Mutating a minibinder against a toxin co-regulated pilus protein domain

The target is the toxin co-regulated pilus biosynthesis protein Q C-terminal domain-containing protein of Idiomarina tyrosinivorans.

Target sequence: MVSPKFALHKGPLQPQIERLLTAEFNVDTVDWQASPHHQWPTEFTVEAVSWRQVLGKILSAYKLQAVFYANRSAVIRYREQ

Starting binder sequence: MSFEEFKKLSKEEIDKIIEKIAKRFGLSDKDAELLKKNSDKIDMLIEEDEDENGEPVPYPLALEPKGEVSPEFEELLNKIKKLPYVI

Modelled complex:
Amino acid sequence: MVSPKFALHKGPLQPQIERLLTAEFNVDTVDWQASPHHQWPTEFTVEAVSWRQVLGKILSAYKLQAVFYANRSAVIRYREQ
Amino acid sequence: MSFEEFKKLSKEEIDKIIEKIAKRFGLSDKDAELLKKNSDKIDMLIEEDEDENGEPVPYPLALEPKGEVSPEFEELLNKIKKLPYVI
Repeated sequence: MVSPKFALHKGPLQPQIERLLTAEFNVDTVDWQASPHHQWPTEFTVEAVSWRQVLGKILSAYKLQAVFYANRSAVIRYREQ
Repeated sequence: MSFEEFKKLSKEEIDKIIEKIAKRFGLSDKDAELLKKNSDKIDMLIEEDEDENGEPVPYPLALEPKGEVSPEFEELLNKIKKLPYVI
């Protein structure tokens, strides 16, 4: 089994997260409720044992969470506290 | 687990997945049984998750009826679709 790997590029965070959600989580609709101005600072590939963990690592760096509903939608917002 | 992989599961395997989903979302025993009774009428796209002990717990990223379903089951599906899963 090859571990999930997602290549992040220097630049805006939002389109990269939305791409990950669409590609690996089968999300149709993303409601981005966080700053559109977050930047990922480097070229870096995130690897983990699952796509859930890949997403979690990226989001935790910005204190973000993803809220999924079983209708192929997700909300991206700041964690409480 | 893809939709195609879900289609290959035995009834017993599906029932175990449904029990875990019901426990995660706090579904009543009645709702869990209704979901098991009608499991042949749905497709699920399932993501792997872990409970507090590191045990695998399924999470439905999509739950789609294969065709027409009873009003009672449709209401249950709509209830489940409103339940959040947070990463």

All structures and outcomes described here are predictions from a structural model, unverified by experiment.

The first step is D49E. Asp49, in the binder's first strand, lies against the target's Arg52 and forms a salt bridge with it. According to the prediction, the variant binds no differently from the starting design, which remains the running best. Glutamate keeps both interactions, suggesting room for a longer acid.

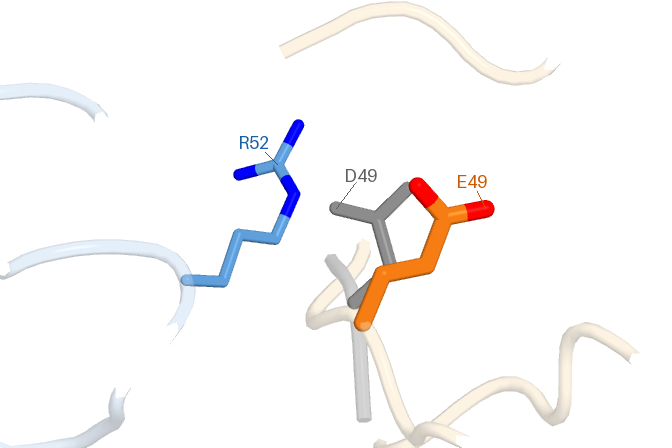
D49E beside the target's Arg52, with the old side chain gray, the new one orange and target residues blue. Each close-up shows one of several predicted models, with close polar atoms joined by dashes; only those that persist from model to model count as bonds in the text.

Y85W alters the binder's third strand, where Tyr85 hydrogen-bonds to the target's Arg52 and meets its Phe68 through packing and backbone pairing. The predicted consequence is preserved binding, and tyrosine stays. Tryptophan keeps the Phe68 contacts and rests against Arg52 without the hydrogen bond, so the larger ring seems tolerated.

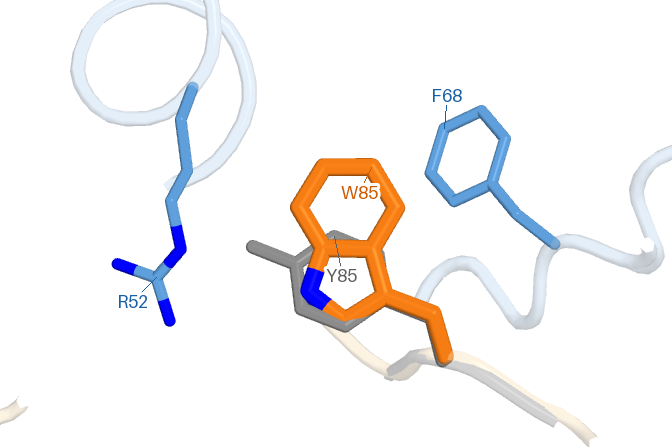
Y85W with the target's Arg52 and Phe68.

F3T replaces a phenylalanine in the binder's first helix that only grazes the target's Asn26 and Arg72. Computationally, the mutation weakens binding. The variant cannot be placed reliably on the target. Such faint contacts hardly explain this, though the ring may support the binder's own fold.

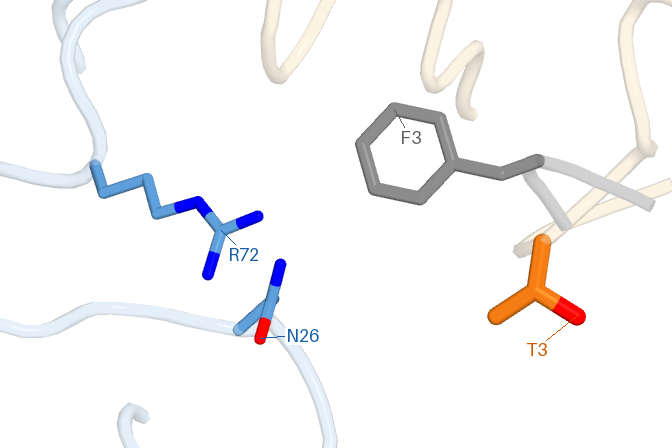
F3T, overlaid on the earlier design's pose, with the target's Asn26 and Arg72.

K81F changes a lysine in the binder's fourth helix that rests on the target's Ala70. In the model, it appears to compromise binding. No dependable complex emerges, perhaps because a rigid ring fits this loop less well than a flexible chain.

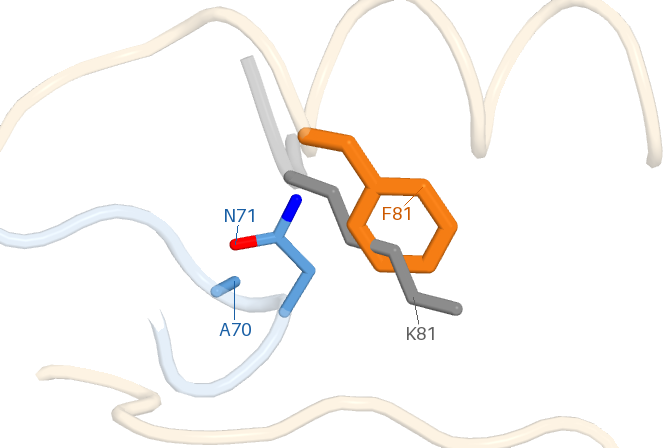
K81F near the target's Ala70 and Asn71.

E64T removes a glutamate in the binder's second strand that forms a salt bridge with the target's Arg72. It likely makes a looser binder than the running best. The binding geometry becomes uncertain. Lost charge attraction could contribute, as could threonine's branched shape.

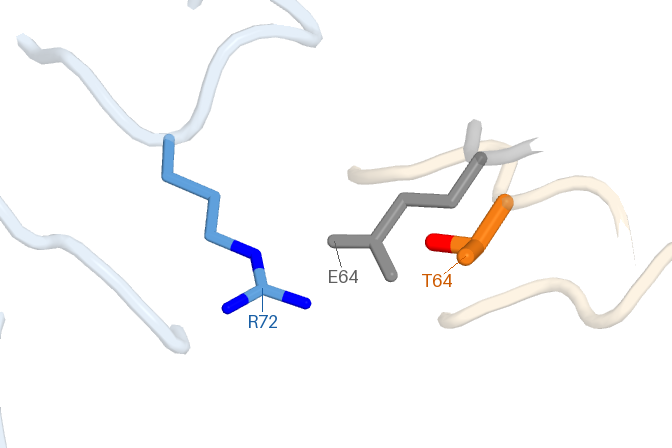
E64T beside the target's Arg72.

The next step is L61E/P84F/Y85A/V86M. The binder's Leu61 sits against the target's Phe25 and Phe68, Pro84 against its Tyr69, Tyr85 against its Arg52 and Phe68, and Val86 against its Gln65 and Val67. Modeled together, the mutations appear to impair binding. No clear arrangement is found. A charge among aromatic rings and the loss of a large side chain are plausible costs, but no single mutation can be blamed.

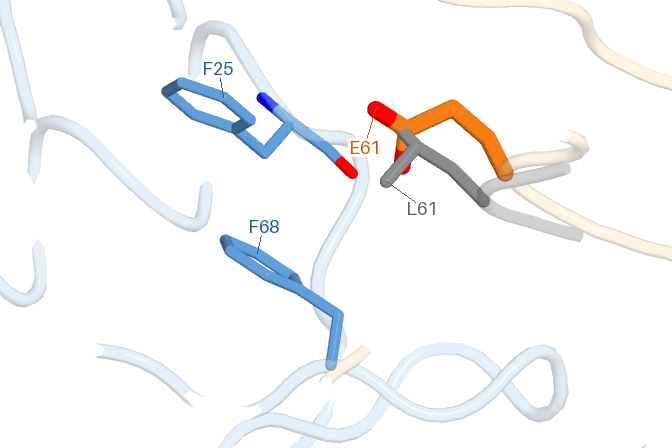
L61E, overlaid on the earlier design's pose, with the target's Phe25 and Phe68.

Y85F removes the hydroxyl from the binder's Tyr85, the neighbor of the target's Arg52 and Phe68. The prediction has it binding about as well as the running best, which is retained. The hydrogen bond to Arg52 disappears while the Phe68 contacts persist, so that bond seems dispensable.

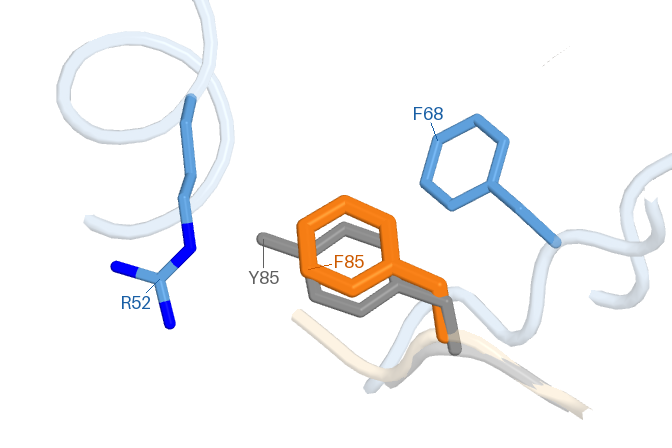
Y85F with the target's Arg52 and Phe68.

D49K reverses the charge of the binder's aspartate that pairs with the target's Arg52. The computed consequence is weakened binding. The model no longer settles on a complex, plausibly because lysine and arginine repel each other.

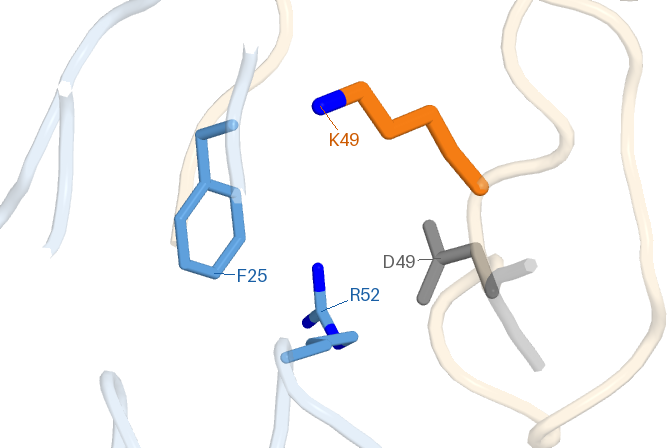
D49K near the target's Phe25 and Arg52.

L61Y alters the second-strand leucine that nestles against the target's Phe25 and Phe68. This mutation is predicted to weaken binding, and leaves the binder's position unresolved. Tyrosine is bulkier and more polar, so this patch may prefer a compact, nonpolar partner.

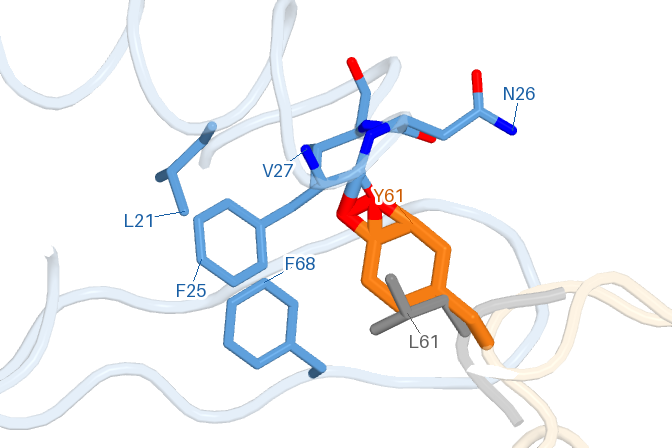
L61Y among the target's Leu21, Phe25, Asn26, Val27 and Phe68.

L63F changes another second-strand leucine, one that just brushes the target's Ala70. In the calculation, it appears to compromise binding. No convincing docked structure results, possibly because the ring crowds the strand or its surroundings.

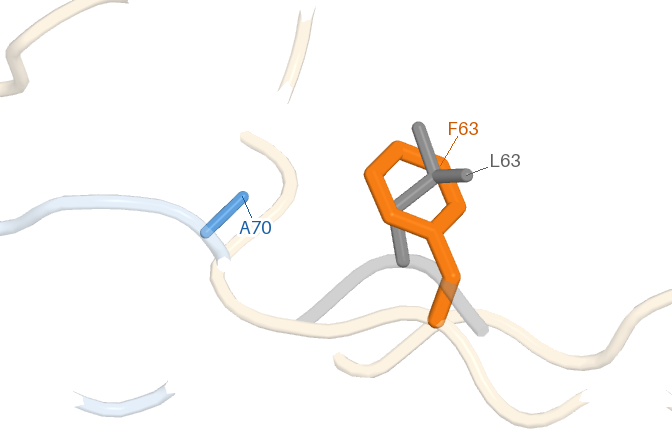
L63F beside the target's Ala70.

K81G strips away the binder's lysine side chain that lies on the target's Ala70. The likely result is a looser binder, and its placement is unreliable. Glycine tends to destabilize helices, so the cost may fall on the binder's fold. The starting design is still the running best.

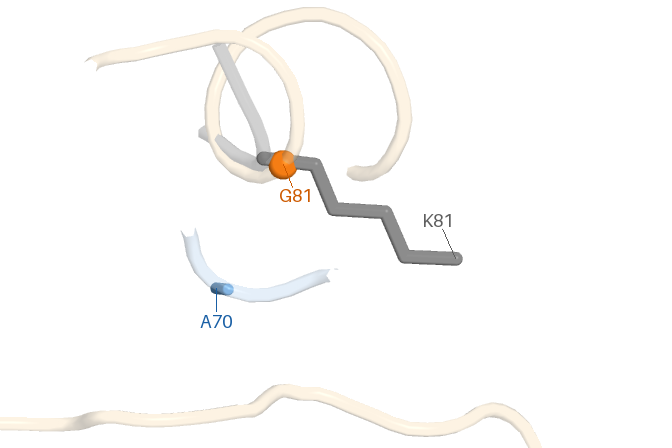
K81G, overlaid on the earlier design's pose, with the target's Ala70.

L63I exchanges the binder's leucine that skims the target's Ala70 for its isomer. As modeled, it appears to enhance binding, and it becomes the running best. Ile63 forms a backbone hydrogen bond with Ala70, and the binder's Ala62 now leans on the target's Arg72. Isoleucine branches close to the backbone and favors extended strands, which may help this pairing where phenylalanine did not. The binder's Glu64 loses its salt bridge to Arg72, so that bridge alone is a doubtful explanation for the E64T result.

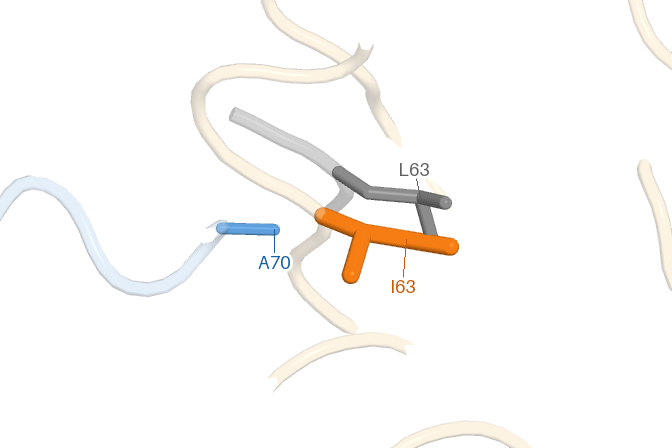
L63I beside the target's Ala70.

K20R/E47Y/V57I/Y85F comes next. The binder's Lys20 and Val57 have no lasting contact with the target, Glu47 scarcely reaches its Arg52, and Tyr85 pairs with and lies against its Phe68. According to the prediction, the variant binds better than the running best, and all four mutations are carried forward.

The binder's Tyr47 now packs against the target's Phe25, Trp51 and Arg52, and hydrogen-bonds to the backbone of the latter two. Its Tyr59 also reaches Arg52, while Lys81 leaves the target's Ala70. Arg20 and Ile57 make no steady contact, and Phe85 behaves as the tyrosine did. Tyr47, offering both a ring and a hydroxyl, is an attractive explanation, but its effect is not isolated.

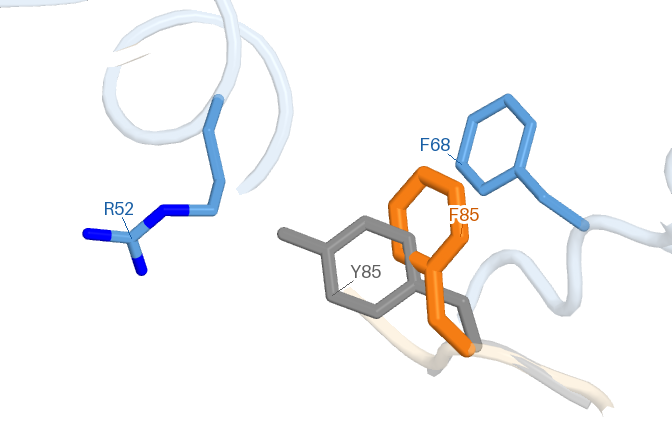
Y85F with the target's Arg52 and Phe68.

F85M replaces the binder's ring that rests on the target's Phe68, at a position also paired with that residue's backbone. The predicted consequence is strengthened binding, and methionine is kept. Met85 retains both interactions and also touches the target's Tyr69, although the binder's Val86 parts from the target's Gln65. A flexible nonpolar chain may follow this surface better than any of the three rings tried.

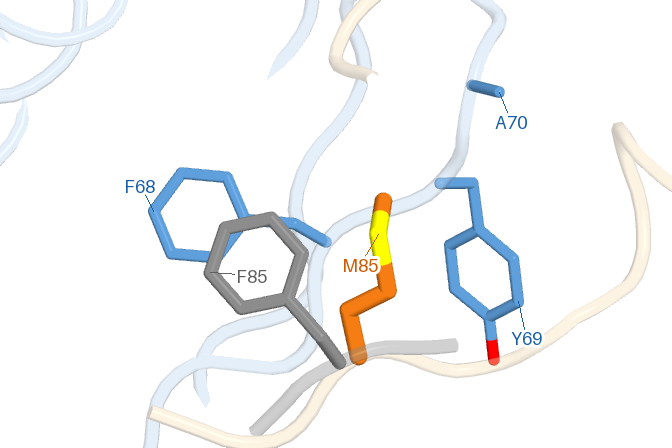
F85M with the target's Phe68, Tyr69 and Ala70.

K82W changes a fourth-helix lysine that has only a glancing contact with the target's Tyr69. It is predicted to weaken binding greatly, and is not kept. Trp82 does pack on Tyr69, and the binder's Val86 and Ile87 gain contacts with the target's Gln65 and Leu55. However, Met85 loses Tyr69, and the binder's Glu50 loses a backbone hydrogen bond to the target's Arg52. The large ring may compete with methionine, though the contacts do not explain so large a setback.

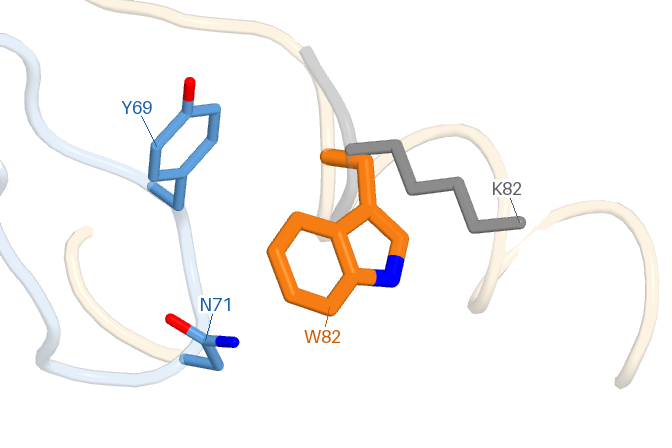
K82W near the target's Tyr69 and Asn71.

D49G removes the binder's acidic side chain, which by now hydrogen-bonds to the target's Ser50 as well as packing and forming a salt bridge with its Arg52. In the model it appears neutral, and aspartate stays. Gly49 makes no persistent contact, but the binder's Glu50 takes up the salt bridge and hydrogen-bonds to the target's Ser50 and Gln53. The neighboring acid seems to compensate.

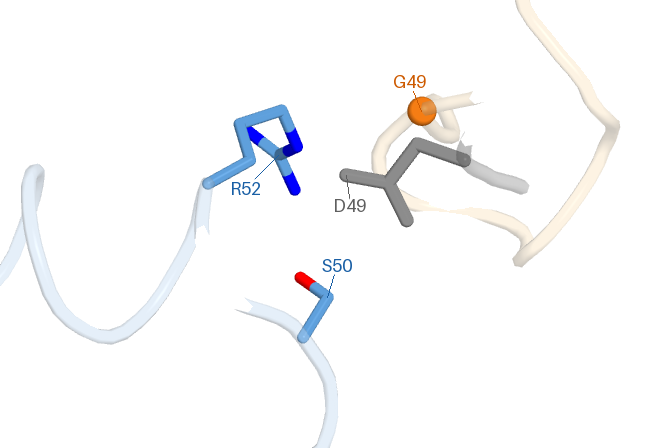
D49G with the target's Ser50 and Arg52.

D49Y puts a ring in place of the same aspartate, the partner of the target's Ser50 and Arg52. It likely makes a far looser binder than the running best, and no trustworthy complex forms. Since glycine is tolerated, lost charge alone seems an insufficient reason. The ring may crowd the site or stop the binder's Glu50 from stepping in.

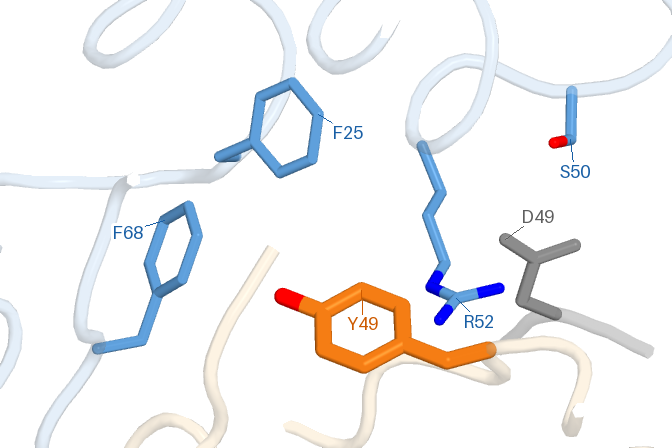
D49Y among the target's Phe25, Ser50, Arg52 and Phe68.

L45M alters a first-strand leucine that lies against the target's Asn26. The modeled mutation appears to enhance binding, and it is kept. Met45 still meets Asn26, while the binder's Glu50 hydrogen-bonds to the target's Ser50 and its Tyr59 to the backbone of the target's Phe68. On the other hand, the binder's Tyr47 loses its Trp51 contacts and its packing on Arg52, and the binder's Arg24 approaches that like-charged target residue. Methionine's flexibility may let the interface resettle, but these mixed changes give no clear cause.

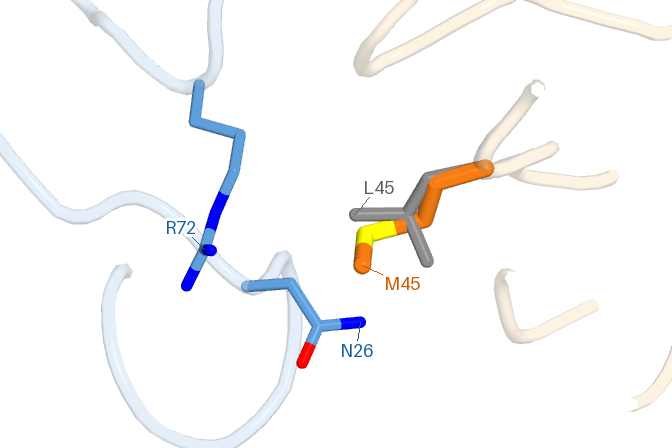
L45M near the target's Asn26 and Arg72.

The best design overall carries K20R/L45M/E47Y/V57I/L63I/Y85M. It is predicted to bind far better than the starting design, with a confidently modeled interface.

Final binder sequence: MSFEEFKKLSKEEIDKIIERIAKRFGLSDKDAELLKKNSDKIDMMIYEDEDENGEPIPYPLAIEPKGEVSPEFEELLNKIKKLPMVI

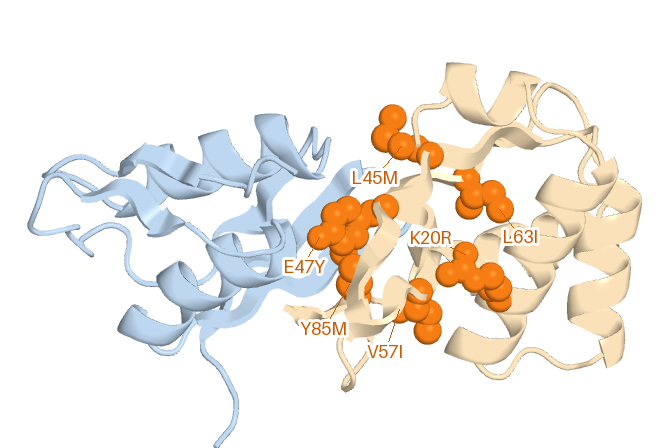
The whole final complex, with the target pale blue, the binder pale orange and side chains that differ from the start as orange spheres.

The predictions favor a binder that pairs its backbone with the target's stretch from Ala66 to Arg72, here through Tyr59, Leu61, Ile63, Met85 and Ile87. They favor strand-forming isoleucine at binder position 63, compact leucine at 61 and flexible methionine at 45 and 85. Nonpolar side chains at 84 to 87 cover the target's Val67, Phe68 and Tyr69, with Ile87 also reaching its Phe25 and Leu55. Tyrosine at 47 appears to suit the target's Phe25 and the backbone of its Arg52, though it was never tested alone, and an acid at 49 or 50 complements the Arg52 side chain.

The predictions disfavor lysine or tyrosine at binder position 49, the large rings tried at 61, 63, 81 and 82, glycine at 81, and threonine at 3 or 64. Even binder residues with little direct contact, such as Phe3 and Lys82, appear worth preserving.